Substitutions in a nanobody modelled against a PDZ domain-containing protein

The starting design is a nanobody (VHH) that lies along a strand and its neighboring loops in a PDZ domain-containing protein from Ideonella sakaiensis. All structures and binding changes described here are predictions of a computational model, not experimental observations. Both chains are numbered sequentially.

Target: MGVDTGLLVAQASGPAAAAGISQGDVLLSINGAPAGNIDEVRAAVAKADKTVAVLIWRDGNKIFVPVRLG

Starting design: EVQLLESGGGLVQPGGSLRLSCAASGRTSSIKLMGWFRQAPGKGREFVATILWGSGRTYYGDSVKGRFTISRDNSKNTAYLQMNSLRAEDTAVYYCAATTDSLRNYRSESGYDYWGQGTQVTVSS

The two are predicted to dock like this:
């Protein structure tokens, strides 16, 4: 897994932005499930209760970011 | 919506350089990501490079990293692809692509909603 399959954040808002996710980040996974398309992201968020663990690629590093949903 | 027009393709010898341009028109203020794909005969479209329109951050395919540079001029709504150290395997039709969505797979053609008609680049001795 790397930047080859992730989703590029062109604009961040809401809980993602509040958690420190910003434009230029690449979403790699959410709660361990690959973030290959928008539908997978929506499904993972819909299944989550309070928080999701988002893995992002930023400036050559993989970073886990906890994102509070509610 | 958004229309894209590529230019700058041509015939060049191995080791040479070319600069491609992609001019955007229409609802250009909505563009979030603009980039390049290429298609060699008998192959699928391969991701080349993309640029975040707001920040100017750039992303490259592995086969072109270090040789190609993508840039943009917001005042002209134009993206550029400077291609250096060209090789025979760079021969392809190069397509400009753009999306207005904020979260997309930048390496997949399905991540882009708008496409140009392509410009031919041929690298041959």
């Amino acid at each position: 897994m790397g930047v080859d399959t992730g989703l590029l954040v062109a604009q961040a808002s809401g809980p993602a932005a509040a958690a420190g996710i910003s434009q230029g980040d690449v979403l790699l996974s959410i709660n361990g499930a690959p973030a290959g398309n928008i539908d997978e992201v929506r499904a993972a968020v819909a299944k989550a209760d309070k928080t999701v663990a988002v893995l992002i690629w930023r400036d050559g590093n993989k970073i886990f970011v906890p994102v509070r949903l509610g | 919506e958004v229309q894209l027009l590529e230019s700058g393709g041509g015939l060049v010898q191995p080791g040479g350089s070319l600069r491609l341009s992609c001019a955007a028109s229409g609802r250009t203020s909505s563009i979030k990501l603009m980039g390049w794909f290429r298609q060699a005969p008998g192959k699928g479209r391969e991701f080349v490079a993309t640029i975040l329109w707001g920040s100017g951050r750039t992303y490259y395919g592995d086969s072109v990293k270090g040789r190609f540079t993508i840039s943009r001029d917001n005042s002209k709504n134009t993206a550029y692809l400077q291609m250096n150290s060209l090789r025979a395997e760079d021969t392809a039709v190069y397509y400009c692509a753009a999306t207005t969505d904020s979260l997309r797979n930048y390496r997949s053609e399905s991540g882009y909603d708008y496409w140009g008609q392509g410009t031919q680049v041929t690298v041959s001795s």

In CDR3, binder Ser102 and Arg104 form backbone hydrogen bonds with target Ala10, Gln11 and Leu8. Between them, Leu103 rests against target Leu7, Val9 and Leu27. Binder Tyr106 and Arg107 reach target Val3 and Asp4, the latter through a salt bridge. Binder Leu33, Leu52, Tyr59 and Tyr106 gather around target Leu8, while Lys32 meets target Ala10 and Gln11, and Ser55 and Arg57 face target Gln23, Gly24 and Asp59. Each variant is made from the incumbent, the best design so far, and compared with it. All substitutions are in the binder.

1. S102R replaces a CDR3 serine that lies against target Gln11 and bonds through its backbone to Ala10 and Gln11. Predicted binding is improved, and the variant becomes the incumbent. Arginine keeps these contacts and adds a hydrogen bond to target Ser13, so its longer polar reach probably explains the gain.

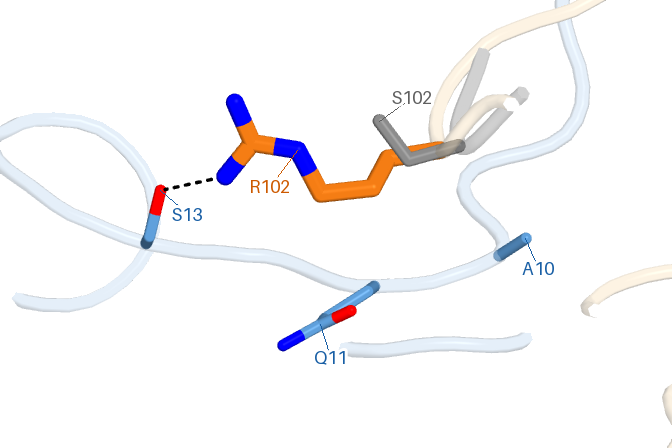
S102R with target Ala10, Gln11 and Ser13; in close-ups the old side chain is gray, the new one orange and target residues blue. Here and below, any dashes link polar atoms that lie close in one sampled model; the text follows the consensus of the predictions, so the two can differ.

2. Y106W enlarges the CDR3 aromatic residue that contacts target Leu8. Predicted binding is essentially unchanged, and the incumbent stays. Tryptophan covers target Val26 as well as Leu8, while binder Lys32 and Ser55 pick up contacts with target Gln11 and Gln23. The larger ring fits, but the added contact brings no evident benefit.

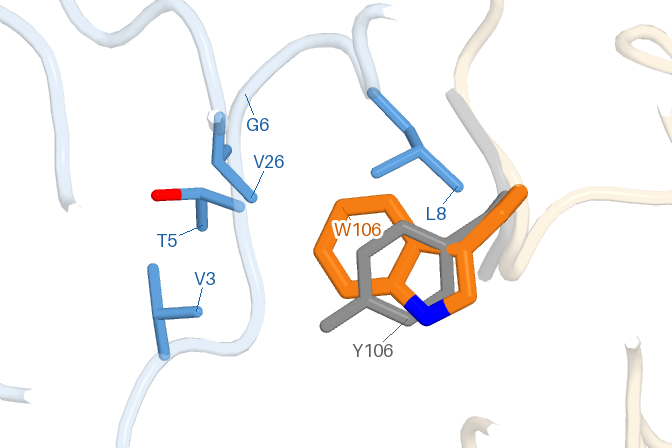
Y106W with target Val3, Thr5, Gly6, Leu8 and Val26.

3. Y106L exchanges the same tyrosine, beside target Leu8, for a branched aliphatic residue. The result is a large predicted loss, and Tyr106 is retained. The model cannot place this variant reliably. Since tryptophan is tolerated, a broad ring may matter more here than hydrophobicity alone.

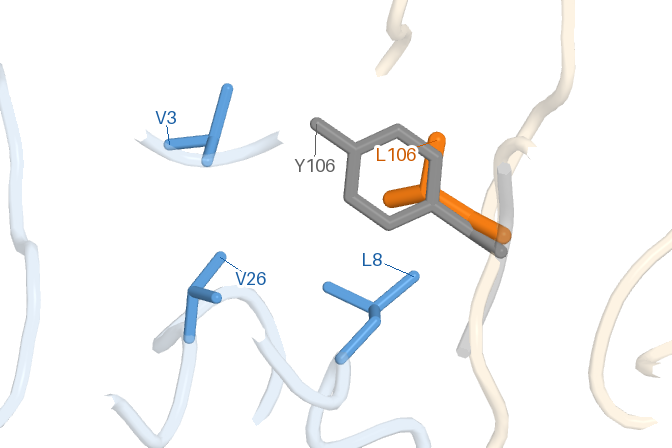
Y106L with target Val3, Leu8 and Val26.

4. G54W and R107N alter a CDR2 glycine that grazes target Gln23 and the CDR3 arginine lying against target Asp4. The variant is expected to be a weaker binder and is dropped. Its placement is uncertain. Added bulk at 54 or lost positive charge near Asp4 could each be responsible.

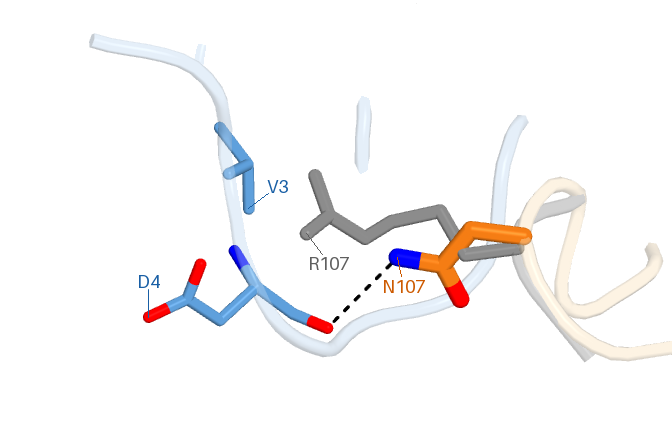
R107N with target Val3 and Asp4.

5. K32Y and R107L replace the CDR1 lysine touching target Ala10 and the arginine touching target Asp4. Predicted binding is sharply reduced, so neither is kept. No dependable binding geometry emerges. Leucine offers an acidic neighbor neither charge nor hydrogen bonds, but the tyrosine may also contribute.

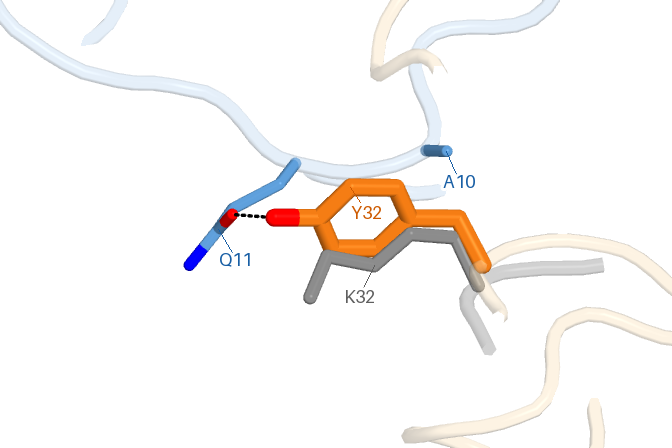
K32Y with target Ala10 and Gln11.

6. S55R and L103K change a CDR2 serine at the fringe of target Gln23 and the leucine seated among target Leu7, Val9, Leu27 and Ile38. A large predicted loss follows, and the incumbent stands. The complex is not modelled with confidence. Placing a charge among those nonpolar residues is the likelier cause, although the two substitutions are not separated.

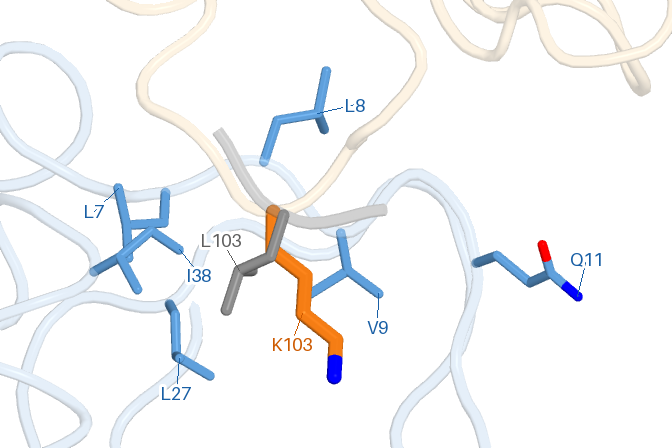
L103K, with the variant laid onto the earlier design's pose, and target Leu7, Leu8, Val9, Gln11, Leu27 and Ile38.

7. S55N and R57N both lie in CDR2, where Ser55 brushes target Gln23 and Arg57 contacts target Gly24 and forms a salt bridge with target Asp59. Predicted binding is about the same, and the pair is not adopted. Asn55 sits more fully against Gln23, Asn57 only skims Gly24, and binder Leu52 trades target Leu8 for Gln23. The salt bridge seems dispensable, unless the new contacts offset its loss.

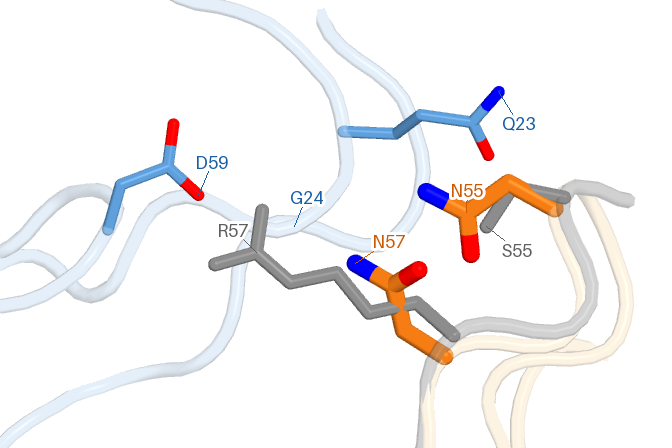
R57N and S55N with target Gln23, Gly24 and Asp59.

8. D101E and R104M modify CDR3, where Asp101 lightly touches target Ala10 and Arg104 pairs its backbone with target Leu8. This variant is expected to be a much stronger binder and becomes the incumbent. Glu101 remains peripheral, whereas Met104 keeps the backbone bond and adds side-chain contact with Leu8. A flexible nonpolar chain plausibly suits that leucine better than a charged one, though neither substitution is tested alone.

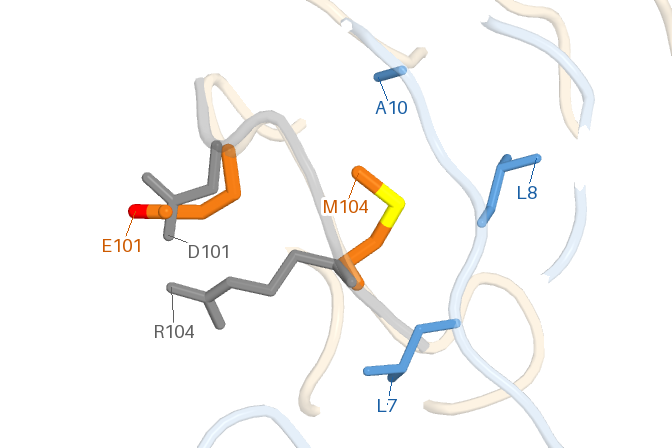
R104M and D101E with target Leu7, Leu8 and Ala10.

9. Y59Q and M104Y replace two binder residues that contact target Leu8; Tyr59 also hydrogen-bonds to the backbone of target Gly24. The predicted loss is large, and both are discarded. The model finds no trustworthy arrangement. Glutamine removes an aromatic face and tyrosine may crowd position 104, so either could disrupt the cluster around Leu8.

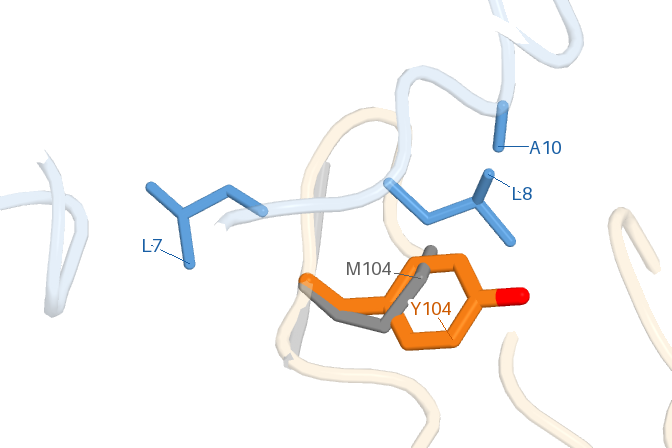
M104Y with target Leu7, Leu8 and Ala10.

10. L52I moves the branch point of a CDR2 side chain that touches target Leu8 and Ala10. There is no appreciable predicted change, and Leu52 stays. Isoleucine holds both contacts and reaches target Gln23, while binder Lys32 loses touch with Ala10. Either aliphatic shape appears to serve.

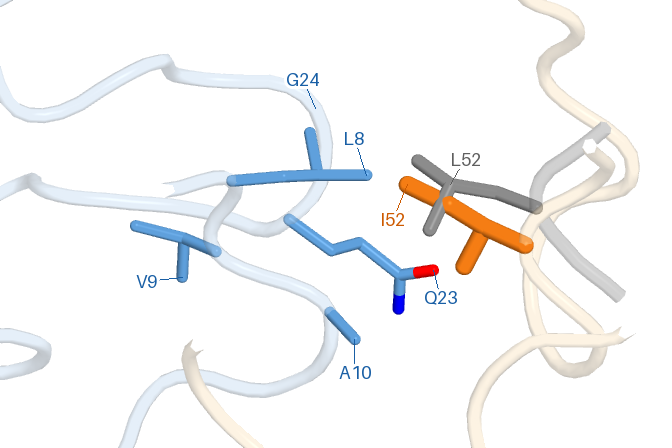
L52I with target Leu8, Val9, Ala10, Gln23 and Gly24.

11. Y59H shortens the CDR2 residue that lies against target Leu8 and bonds to the backbone of target Gly24. Predicted binding is reduced, and the tyrosine is retained. Histidine makes only marginal contact with Leu8 and loses the hydrogen bond. With this substitution isolated, tyrosine's combination of ring and hydroxyl looks valuable.

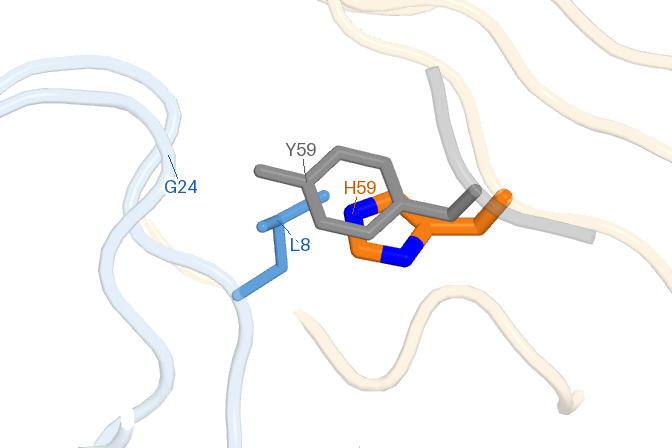
Y59H with target Leu8 and Gly24.

12. R102A and R107H remove two CDR3 arginines. Arg102 engages target Ala10 and Gln11, and Arg107 contacts target Asp4 and bonds to the backbone of target Val3. The pair gives a predicted loss and is not kept. Ala102 preserves the Ala10 and Gln11 contacts but is too short to reach target Ser13. His107 scarcely meets Val3 or Asp4, and binder Leu52 gains target Gln23. Reduced reach at either substituted position could explain the result.

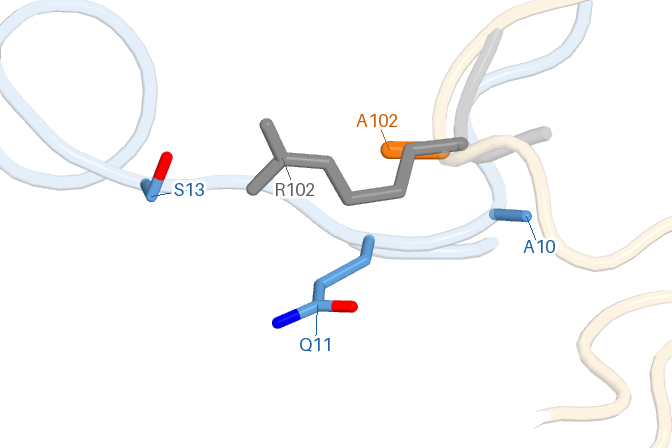
R102A with target Ala10, Gln11 and Ser13.

13. R57H and Y106E replace the arginine paired with target Asp59 and the tyrosine beside target Leu8. A weaker binder is expected, leaving the incumbent in place. His57 has no persistent target contact, and binder Tyr59 loses its bond to target Gly24. Glu106 still touches Leu8, but a carboxylate is probably a poor replacement for a ring on this nonpolar surface. The contribution of His57 is unresolved.

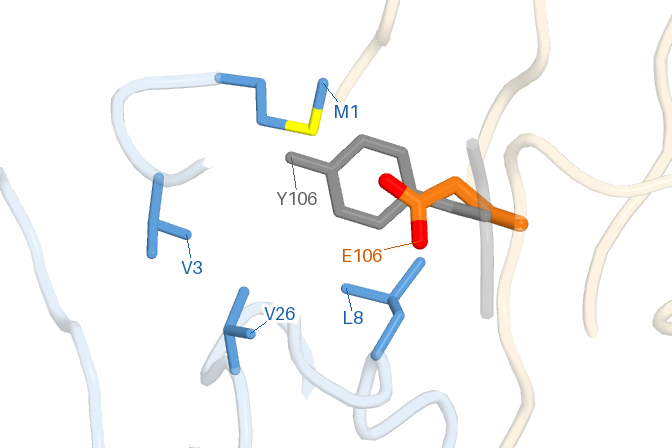
Y106E with target Met1, Val3, Leu8 and Val26.

14. R102Y and L103E alter the residue bonded to target Ala10 and Gln11 and the leucine enclosed by target Leu7, Val9, Leu27 and Ile38. Predicted binding is greatly reduced, and the variant is set aside. Tyr102 maintains the backbone bonds and Gln11 contact, but Glu103 touches its surroundings only loosely and loses Leu27. Together with variant 6, this suggests that the site disfavors either charge, although both variants carry a second substitution.

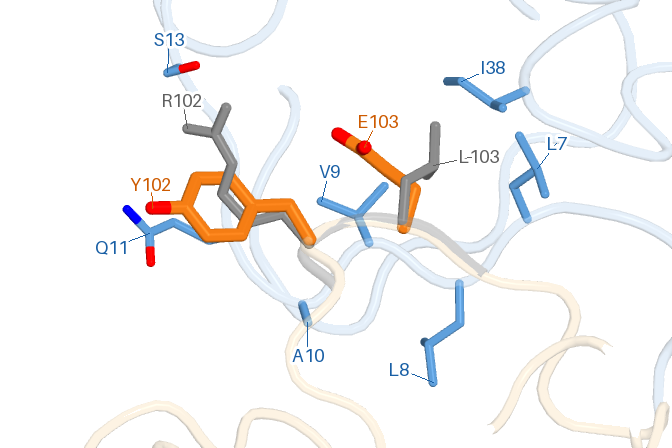
R102Y and L103E with target Leu7, Leu8, Val9, Ala10, Gln11, Ser13 and Ile38.

15. G54T adds a small side chain where CDR2 passes lightly over target Gln23. Predicted binding is effectively unchanged, so glycine remains. Threonine touches Gln23 just as faintly, suggesting room for a modest side chain but little for it to engage.

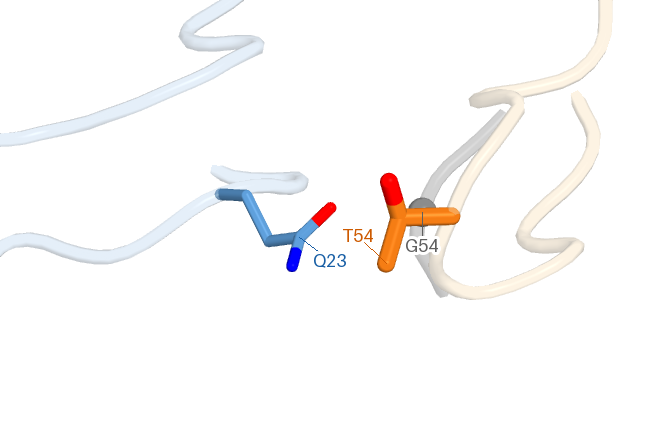
G54T with target Gln23.

16. R57H and Y106W again change the partner of target Asp59 and the ring next to target Leu8. The combination yields a predicted gain and becomes the incumbent. His57 settles against target Gly24 without the salt bridge, Trp106 spans target Val3, Leu8 and Val26, and binder Arg107 gains a bond to the backbone of target Asp4. Wider nonpolar coverage may help, but Y106W alone was neutral in an earlier background, so the gain may depend on His57 or on the substitutions adopted since.

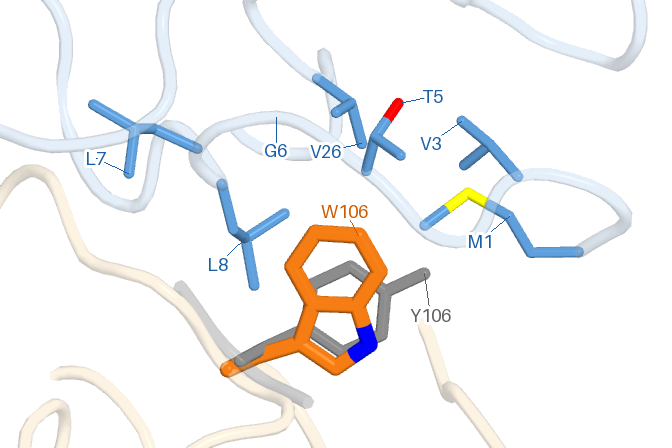
Y106W with target Met1, Val3, Thr5, Gly6, Leu7, Leu8 and Val26.

17. R107N shortens and neutralizes the residue that lies along target Asp4 and Thr5 and bonds to the Asp4 backbone. Predicted binding is reduced, and Arg107 stays. Asparagine keeps the hydrogen bond but gives up the other contacts, and binder Trp106 gains contact with target Asp4, Thr5 and Gly6 without making up the difference. Arginine's length and charge probably both suit this acidic loop.

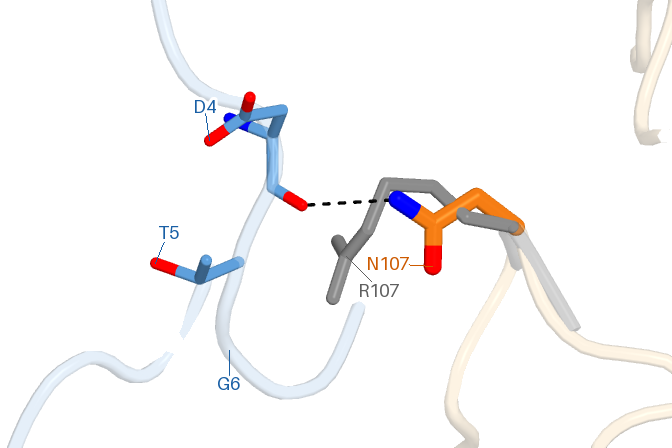
R107N with target Asp4, Thr5 and Gly6.

18. L52I revisits the leucine touching target Leu8 and Ala10, now alongside His57 and Trp106. Predicted binding again holds level, and the incumbent is retained. As before, isoleucine adds target Gln23 while binder Lys32 loses Ala10, an apparently even exchange.

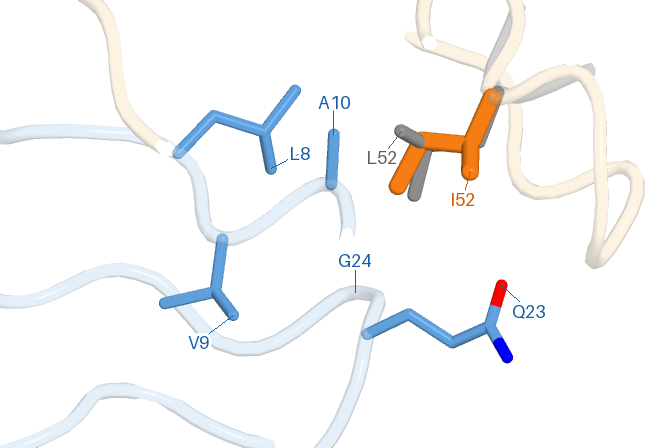
L52I with target Leu8, Val9, Ala10, Gln23 and Gly24.

The best design overall is variant 16, which carries R57H, D101E, S102R, R104M and Y106W. It has a confidently modelled interface and is expected to be a much stronger binder than the starting design. Binder Tyr59 and framework Lys65 also contact target Met1.

Final design: EVQLLESGGGLVQPGGSLRLSCAASGRTSSIKLMGWFRQAPGKGREFVATILWGSGHTYYGDSVKGRFTISRDNSKNTAYLQMNSLRAEDTAVYYCAATTERLMNWRSESGYDYWGQGTQVTVSS

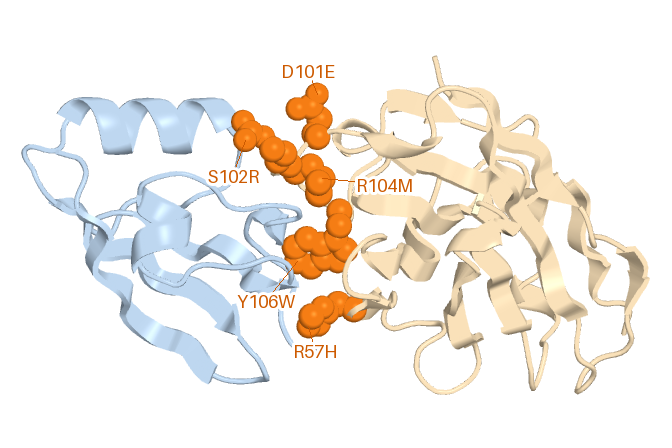
The whole final complex, with the target pale blue, the binder pale orange and side chains that differ from the start as orange spheres.

Against this target, the predictions favor a CDR3 that pairs its backbone with target Leu8, Ala10 and Gln11 and covers the adjacent nonpolar surfaces. Binder position 103 is best left as leucine, facing target Leu7, Val9, Leu27 and Ile38. Around target Leu8, the favored binder residues are methionine at 104, a large aromatic at 106, leucine or isoleucine at 52, and tyrosine at 59, which also bonds to target Gly24. Long, positively charged side chains suit the polar ends, with binder Arg102 toward target Ser13 and Arg107 along target Asp4. Binder positions 54, 55 and 57 accept some modest polar replacements, and the salt bridge to target Asp59 appears unnecessary.

The predictions argue against leucine at 106, histidine at 59 and asparagine at 107, each unfavorable on its own. Charge at 103, glutamate at 106 and tyrosine at 104 also seem best avoided, though that evidence comes only from paired substitutions.